The target is a DUF1643 domain-containing protein from Flavobacteriaceae, or possibly one domain of it.

Target sequence: MKNQLICLPENDQHKRFILAKKGKKNLLVIGLNPSTANEKALDSTSKNINQIALNNGFDGWLLVNLYPQRSSKPVDLDITEDKTLFWQNIHWIKHILDRDQFQIHEAWLCWGDGVDTMGRYYLKQAAGYLYRELKDFKFSYNVIGTTRSGNPCHPSPQSVNCHIGPVDKVKFEKFDFQNYVKSVKLEPEIKLNGLEFK

Starting nanobody, numbered sequentially along the chain: QVQLQESGGGLVQAGGSLRLSCAASGSFLSDYAMGWYRQAPGKEREFVATISSGGRTDYADSVKGRFTISRDNAKNTVYLQMNSLKPEDTAVYYCAVNSFFFDRDPKYVDYWGQGTQVTVSS

A model of the two together, with the target as the first chain:
Amino acid sequence: MKNQLICLPENDQHKRFILAKKGKKNLLVIGLNPSTANEKALDSTSKNINQIALNNGFDGWLLVNLYPQRSSKPVDLDITEDKTLFWQNIHWIKHILDRDQFQIHEAWLCWGDGVDTMGRYYLKQAAGYLYRELKDFKFSYNVIGTTRSGNPCHPSPQSVNCHIGPVDKVKFEKFDFQNYVKSVKLEPEIKLNGLEFK
Amino acid sequence: QVQLQESGGGLVQAGGSLRLSCAASGSFLSDYAMGWYRQAPGKEREFVATISSGGRTDYADSVKGRFTISRDNAKNTVYLQMNSLKPEDTAVYYCAVNSFFFDRDPKYVDYWGQGTQVTVSS
């Protein structure tokens, strides 16, 4: 049976919390922010994500991001985060993983240098909040390489070219996500708990 | 917490119509899929219809063409218009909220309503 693309929300030009292709063996993928891919079609980056995941043994994936604002360019992300949108994103990611519909045991981090090169401090904070929510799942964390700044390499065609070359040769490497976020200062958990998102 | 309250059930003769409503309260409801399931006596709960956050619809084969699901996001309400009712449609109908449109399996429903009885007499 052919798997359909899953997009949450559907038909929204401004935000995307989740894009997924459910397979027999599924991978959590965490990017920077969504671009144009939706329930109808993948874009160039998500096509690379699909191929790289397949080549590393995963026929399905759950793609989430540090921030859910759609933009083709990280420089166009809001300077200051929409706090409702920010926490909705964290909520949806945790909610889906708690339901265990995808039975995920491994994650692939791939947000690139956009996390800390454009003054959007909320992006690195999002990585910290996500680690706090995900640590009890005991995932293995992977990257396809790290940038000179120590950030997970981005899966776009341009970024992959500076890494190993052909997409079909790209292999996962283990990554210490806990160490990566250890200096991130986080607010107390009660902001997430207060509502179970009332 | 999401809370769901169905209304509009009742007794109707075969060939008749009913409209079910389900009012929902809670946060982020416009992002969820919403739907209807039903359970006849002695049977398992089965999928009837679902509508995505973006308005896409899906129907069980047994109701396709007779039932229409719709939603009003401003009121957080989902509706099921049931036409050309048959005795086989007799069941308790449950409103459902689900994270994903594609999941028909009742075990993936996130929140259930209390149910409303629909009885179709011959």
């Amino acid at each position: 049976m052919k798997n359909q693309l899953i997009c949450l929300p559907e038909n929204d030009q401004h935000k995307r919390f989740i894009l997924a292709k459910k397979g027999k063996k599924n991978l959590l993928v965490i990017g920077l922010n969504p671009s144009t891919a939706n329930e109808k079609a993948l874009d160039s980056t998500s096509k690379n994500i699909n191929q790289i995941a397949l080549n590393n043994g995963f026929d399905g994936w759950l793609l989430v991001n540090l921030y859910p604002q759609r933009s083709s360019k990280p420089v166009d992300l809001d300077i200051t985060e929409d706090k409702t949108l920010f926490w909705q994103n964290i909520h949806w990611i945790k909610h889906i993983l708690d339901r265990d519909q995808f039975q995920i045991h491994e994650a692939w981090l791939c947000w690139g240098d956009g996390v800390d090169t454009m003054g959007r401090y909320y992006l690195k904070q999002a990585a910290g909040y996500l680690y706090r929510e995900l640590k009890d799942f005991k995932f293995s964390y992977n990257v396809i390489g790290t940038t000179r700044s120590g950030n997970p390499c981005h899966p776009s065609p341009q970024s992959v070219n500076c890494h190993i070359g052909p997409v079909d040769k790209v292999k996962f490497e283990k990554f210490d996500f806990q160490n990566y976020v250890k200096s991130v200062k986080l607010e107390p958990e009660i902001k997430l708990n207060g509502l179970e998102f009332k | 917490q999401v809370q769901l309250q169905e209304s509009g059930g009742g007794l109707v003769q075969a060939g008749g119509s009913l409209r079910l409503s389900c009012a929902a309260s809670g946060s982020f409801l416009s992002d969820y899929a919403m739907g209807w399931y039903r359970q006849a006596p002695g049977k398992e709960r089965e999928f009837v219809a679902t509508i995505s956050s973006g308005g896409r619809t899906d129907y069980a084969d047994s109701v396709k063409g007779r039932f229409t699901i719709s939603r009003d996001n401003a009121k957080n309400t989902v509706y099921l218009q049931m036409n050309s009712l048959k005795p086989e449609d007799t069941a308790v109908y449950y409103c459902a909220v689900n994270s994903f449109f594609f999941d028909r399996d009742p075990k993936y429903v996130d929140y259930w309503g209390q149910g409303t009885q629909v009885t179709v007499s011959s």

All structures and binding outcomes here come from prediction, and none has been measured.

The first trial mutates the binder's Arg56 to Val in CDR2, and the variant underperforms the starting design in silico. Arginine packs against the target's Glu10 and forms a salt bridge with it. Valine is short and uncharged, so it probably cannot replace this link, and the variant has no reliable modelled pose. The starting sequence remains the working design.

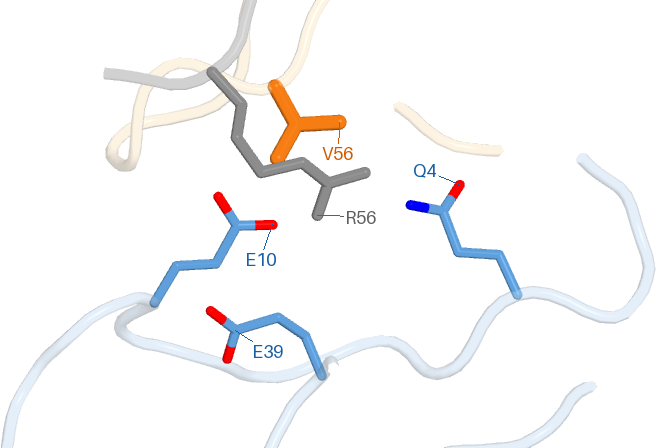
Arg56 to Val near Gln4, Glu10 and Glu39, with the old side chain in gray, the new one in orange and target residues in blue. Dashes in these pictures mark polar contacts in a single prediction; the text counts only contacts that most of the models share.

Mutating Asp103 to Lys in CDR3 is predicted to be deleterious. The aspartate hydrogen-bonds to Gln101 in a target loop, whereas with lysine the binder cannot be placed with confidence. Reversing the charge and replacing a short acceptor with a long donor may disrupt that pairing. Asp103 stays.

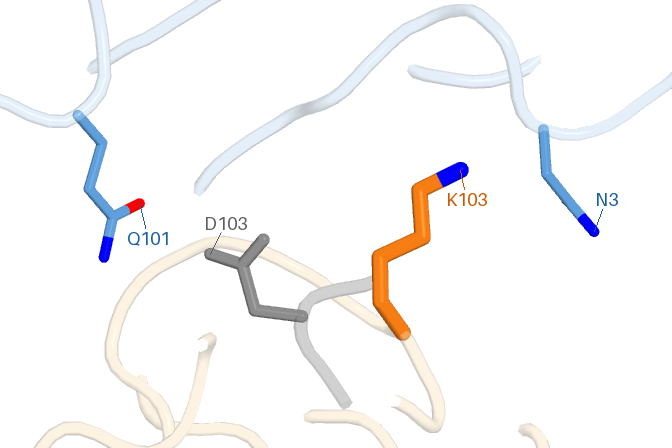
Asp103 to Lys, with the target's Asn3 and Gln101.

Gly54 to Leu, in CDR2, also underperforms in silico and is discarded. Glycine only grazes the target's Glu10 and Asn11, yet leucine leaves the binding pose uncertain. The loop may need glycine's small size or backbone freedom here.

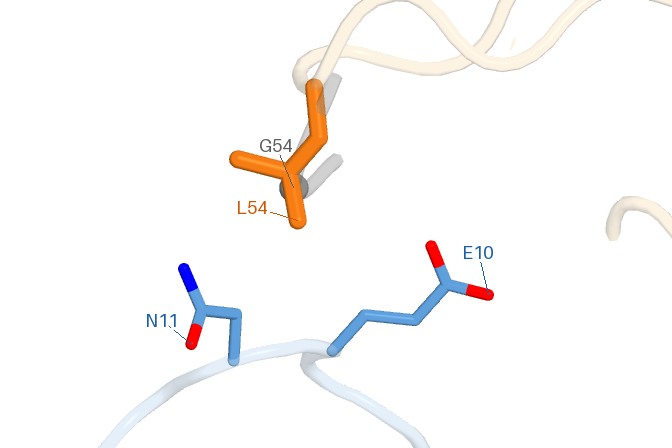
Gly54 to Leu, with the target's Glu10 and Asn11.

In CDR1, Asp31 to Met is predicted to be advantageous. Aspartate rests against the target's Trp92. The pose shifts with methionine, which keeps that contact and adds Leu8, Pro9, Phe17 and Phe197. A flexible, nonpolar side chain plausibly suits this hydrophobic patch better than a carboxylate, which is costly to strip of water. Met31 enters the working design.

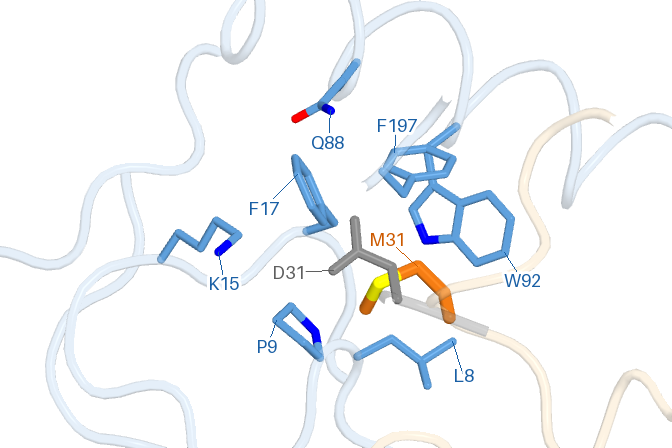
Asp31 to Met, with target residues including Leu8, Pro9, Phe17, Trp92 and Phe197.

Next door, Ser30 to Leu is predicted to be severely damaging. In the current pose, serine hydrogen-bonds to the backbone of the target's Phe197. Leucine's side chain cannot do so, and no dependable pose emerges. Losing that bond, or adding bulk where it lay, may be the cause. Ser30 is retained.

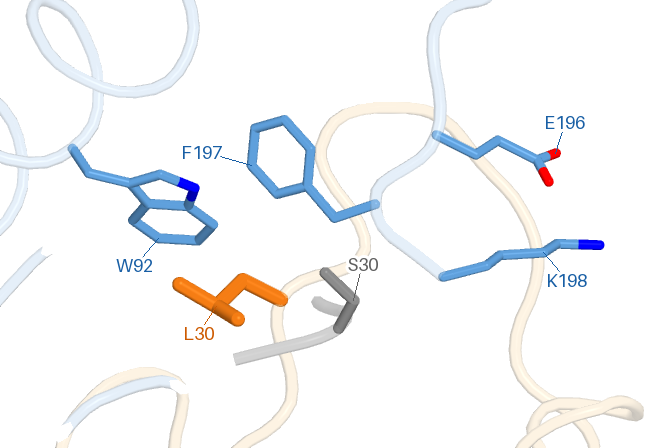
Ser30 to Leu, with the target's Trp92, Glu196, Phe197 and Lys198.

Ser27 to Ala, also in CDR1, is predicted to be neutral. Serine has no persistent contact with the target, while alanine packs against the target's Phe197. A methyl group probably buries too little surface to matter, and the mutation is not adopted.

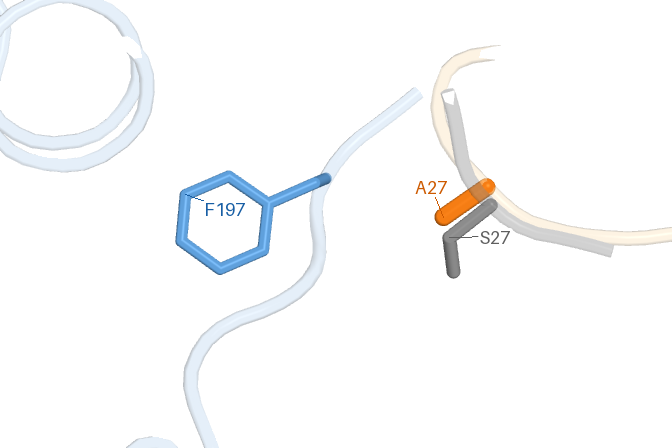
Ser27 to Ala beside the target's Phe197, with the old binder superposed on the new pose.

With Ser53 to Trp in CDR2, the variant outperforms the working design in silico. Serine only brushes the target's Glu10, whereas tryptophan packs against it and forms a hydrogen bond through its own backbone. The broad ring likely covers the nonpolar stem of the glutamate. Elsewhere, the binder's Phe28 gains contact with the target's Leu195, and the binder's Arg56 with the target's Glu39, so the benefit may extend beyond the ring. Trp53 is carried forward.

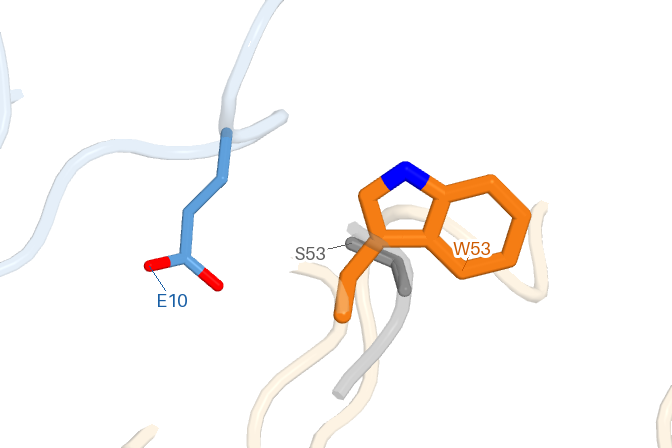
Ser53 to Trp, with the target's Glu10.

Met31 to Phe is predicted to be strongly deleterious. Phenylalanine keeps the target's Pro9 and Phe17 but loses Leu8 and Trp92. Its surroundings rearrange too: the binder's Phe28 leaves the target's Gln88, Trp92 and Leu195, while the binder's Leu29 meets Trp92 and Phe197, and the binder's Phe102 meets Ile6. Hydrophobicity alone is evidently insufficient, and a rigid ring probably cannot follow the contours that methionine fits. Met31 stays.

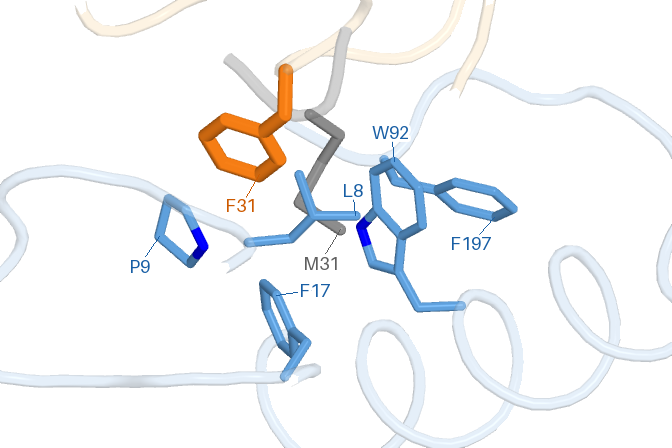
Met31 to Phe, with the target's Leu8, Pro9, Phe17, Trp92 and Phe197.

Ser27 to Trp is predicted to be tolerated, with no real gain. By now serine touches the target's Glu196 and hydrogen-bonds to the backbone of Glu196 and Phe197. Tryptophan trades these interactions for packing on Phe197. The binder's Phe102 also gains the target's Ile6, while its Phe28 loses Leu195. Together with the alanine result, this suggests a permissive position. The working design keeps serine.

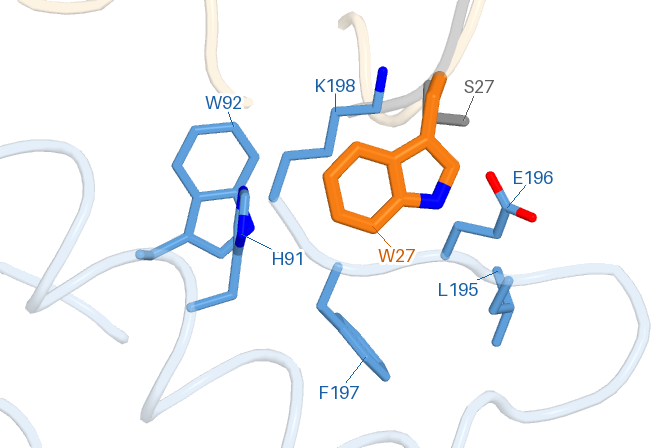
Ser27 to Trp, with target residues including Trp92, Leu195, Glu196 and Phe197.

The next trial mutates Phe28 to Gly in CDR1, which is predicted to be beneficial. Phenylalanine packs against the target's Gln88, Trp92, Leu195 and Glu196, while glycine merely skims Trp92 and Phe197. The local contacts do not explain the improvement. In CDR3, however, the backbone of the binder's Lys107 gains a hydrogen bond to the target's Arg99, so removing the ring may let the binder settle differently. Gly28 joins the working design.

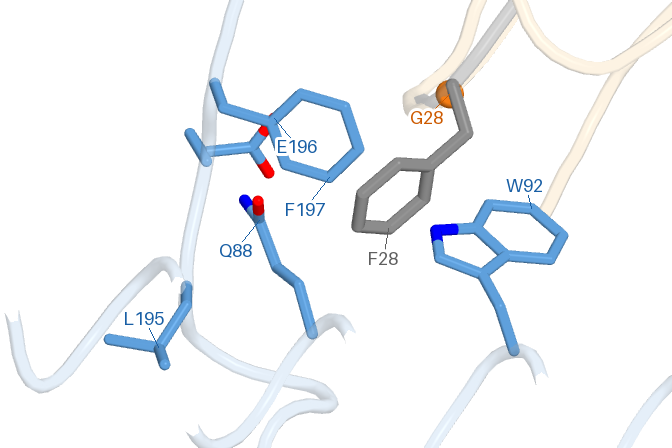
Phe28 to Gly, with the target's Gln88, Trp92, Leu195, Glu196 and Phe197.

Arg56 to Ala underperforms in silico. Arginine now hydrogen-bonds to the target's Gln4 and the backbone of Leu5. Alanine makes no lasting contact, and a hydrogen bond gained between the binder's Ser99 and the target's His95 does not appear to compensate. As with valine, the likely problem is the loss of a long side chain that can reach polar partners. Arg56 is kept.

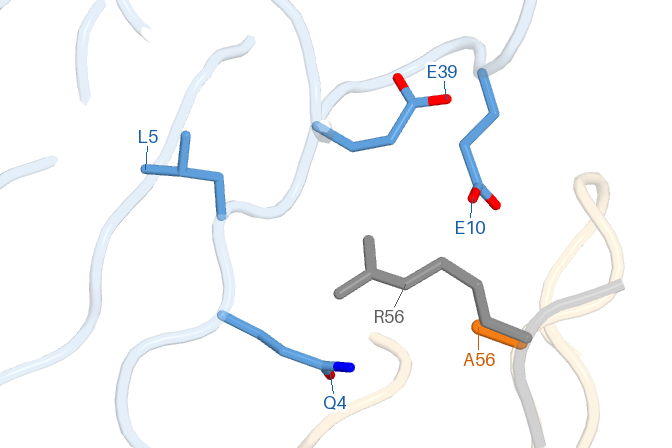
Arg56 to Ala, with the target's Gln4, Leu5, Glu10 and Glu39.

In CDR3, Ser99 to Pro outperforms the working design in silico. Serine lies loosely by the target's Leu8, His95 and Ile96, whereas proline packs against Ile96 and Arg99 on the target's helix. Its ring offers nonpolar surface and may also stiffen the loop. Hydrogen bonds to the target's Arg99 from the binder's Lys107 and Val109 backbones disappear, but the binder's Asn98 gains one to Arg99, and Asp103 gains one to the target's Gln101. Pro99 is adopted.

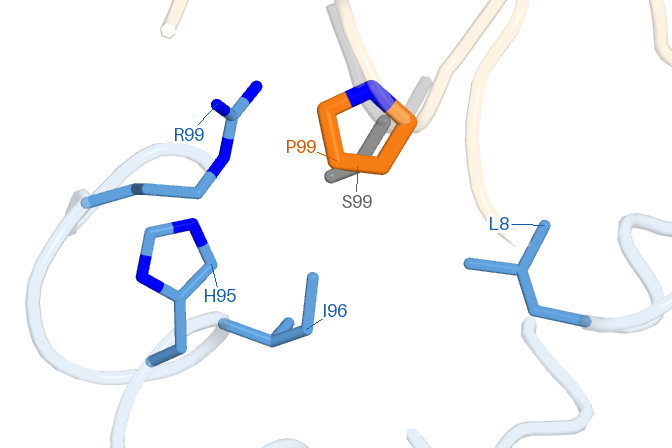
Ser99 to Pro, with the target's Leu8, His95, Ile96 and Arg99.

Tyr32 to His, in CDR1, is predicted to be highly damaging. Both side chains pack against the target's Trp92, so the contacts alone do not account for so large a drop. The smaller, more polar imidazole may be a poorer partner for the tryptophan ring. Tyr32 remains.

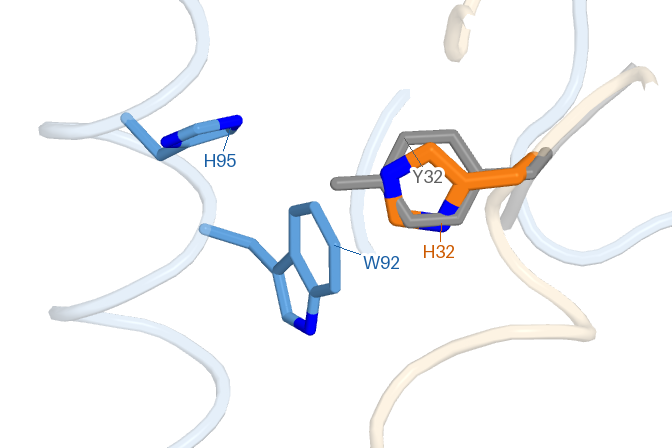
Tyr32 to His, with the target's Trp92 and His95.

Mutating the binder's Phe102 to Pro in CDR3 is predicted to be deleterious. Phenylalanine packs against the target's Ile6 and Lys22, while proline makes only glancing contact with Gln4. The binder's Phe101 also loses Ile6, and Arg56 loses its bond to the target's Leu5 backbone. Proline removes aromatic surface and may bend the loop away from the target's N-terminal segment. The mutation is dropped.

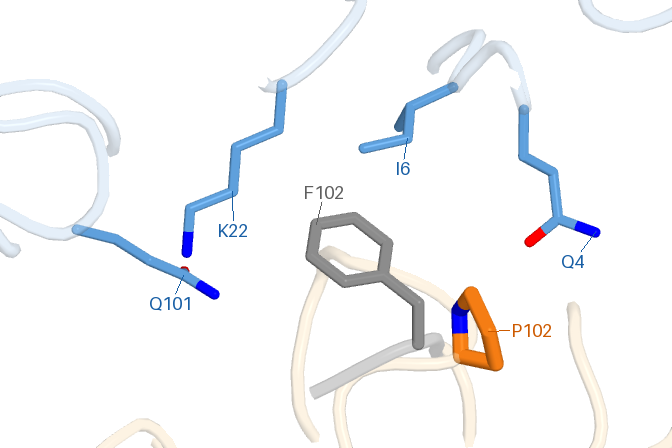
Binder Phe102 to Pro, with the target's Gln4, Ile6, Lys22 and Gln101.

Phe100 to Ile, in the same loop, is predicted to be neutral. Isoleucine keeps the target's Ile6, Gln101 and Phe102 but gives up Leu8 and Ile96. A smaller hydrophobic side chain seems to be enough here, though it brings no advantage, and Phe100 stays.

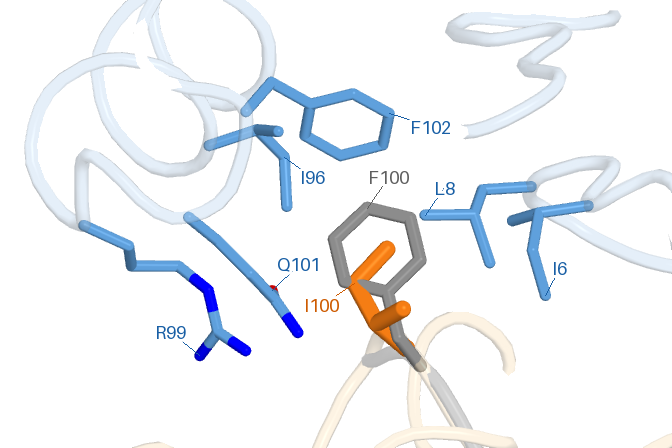
Phe100 to Ile, with target residues including Ile6, Leu8, Ile96, Gln101 and Phe102.

Ser30 to Leu is tried again, and this time it is predicted to be tolerated. Serine no longer bonds to the target's Phe197 and only grazes Pro9 and Glu10, while leucine packs against Pro9. With the surroundings changed, there is apparently no hydrogen bond to lose, which shows how a mutation's effect can depend on the design that receives it. Serine is retained.

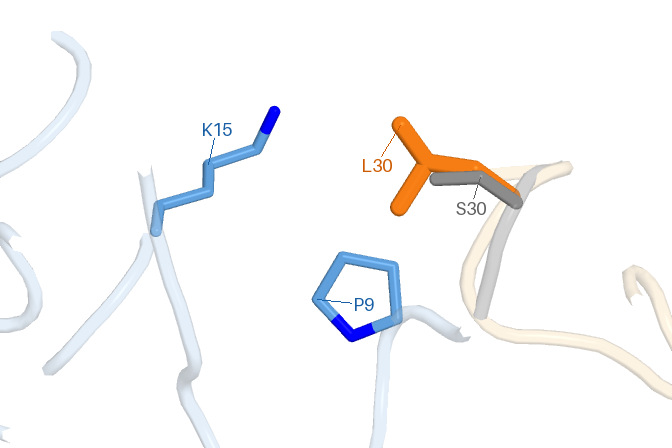
Ser30 to Leu, with the target's Pro9 and Lys15.

Gly54 to Asn underperforms in silico. Asparagine preserves the hydrogen bond that glycine's backbone now makes to the target's Glu10, and it adds packing on Glu10 and a hydrogen bond to Glu39. These gains do not explain the decline. Since leucine also fared worse, a side chain here may strain the loop. Gly54 stays.

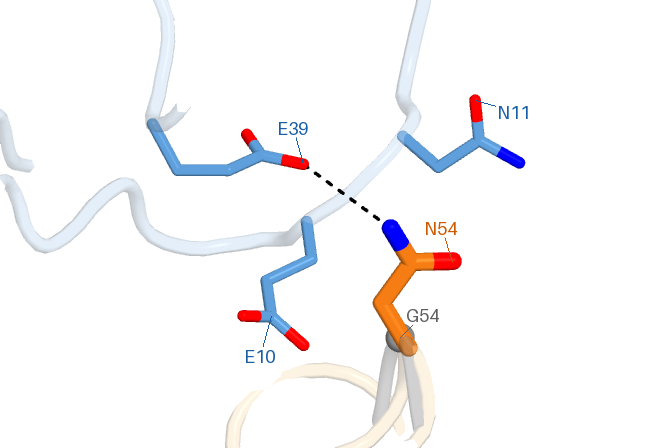
Gly54 to Asn, with the target's Glu10, Asn11 and Glu39.

The best design overall combines Phe28 to Gly, Asp31 to Met, Ser53 to Trp and Ser99 to Pro. It far outperforms the starting nanobody in silico, and its interface is predicted with confidence.

Final sequence: QVQLQESGGGLVQAGGSLRLSCAASGSGLSMYAMGWYRQAPGKEREFVATISWGGRTDYADSVKGRFTISRDNAKNTVYLQMNSLKPEDTAVYYCAVNPFFFDRDPKYVDYWGQGTQVTVSS

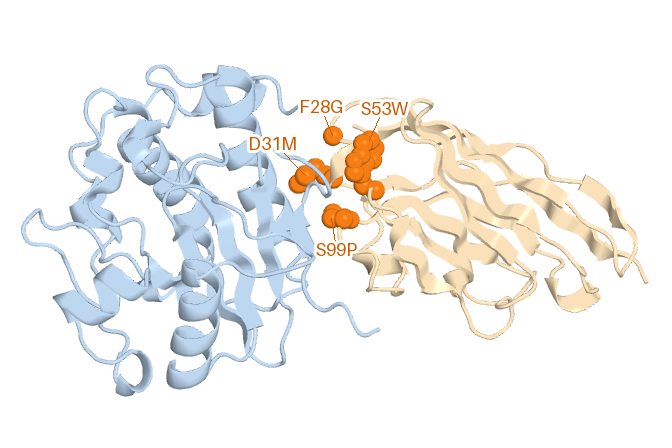
The final complex, with the target in pale blue, the binder in pale orange and side chains that differ from the start as orange spheres.

The predictions favor a binder that covers this target's hydrophobic surface with well-fitted side chains and pairs with the polar groups around it. In CDR1, flexible Met31 spans the target's Leu8, Pro9, Phe17 and Trp92, and aromatic Tyr32 lies against Trp92. Position 28 does better with glycine than phenylalanine, while position 27 is permissive. In CDR2, Ser52, the broad ring of Trp53 and the backbone of Gly54 gather around the target's Glu10, and the long, polar Arg56 reaches the backbone of Leu5.

In CDR3, the predictions favor proline at 99 against the target's Ile96 and Arg99, a hydrophobic residue at 100, and phenylalanine at 102, which joins the binder's Phe101 on the target's Ile6. Polar contacts complete the modelled interface: Asp103 bonds to the target's Gln101, Asn98 and the Tyr108 backbone bond to Arg99, and Asp110 pairs with His95 and Arg99, although of these binder positions only 103 was varied.

The computed results argue against aspartate or a rigid ring at 31, histidine at 32, replacing Gly54, short nonpolar residues at 56, proline at 102 and lysine at 103. They also caution against leucine at 30 when serine there bonds to the target's backbone.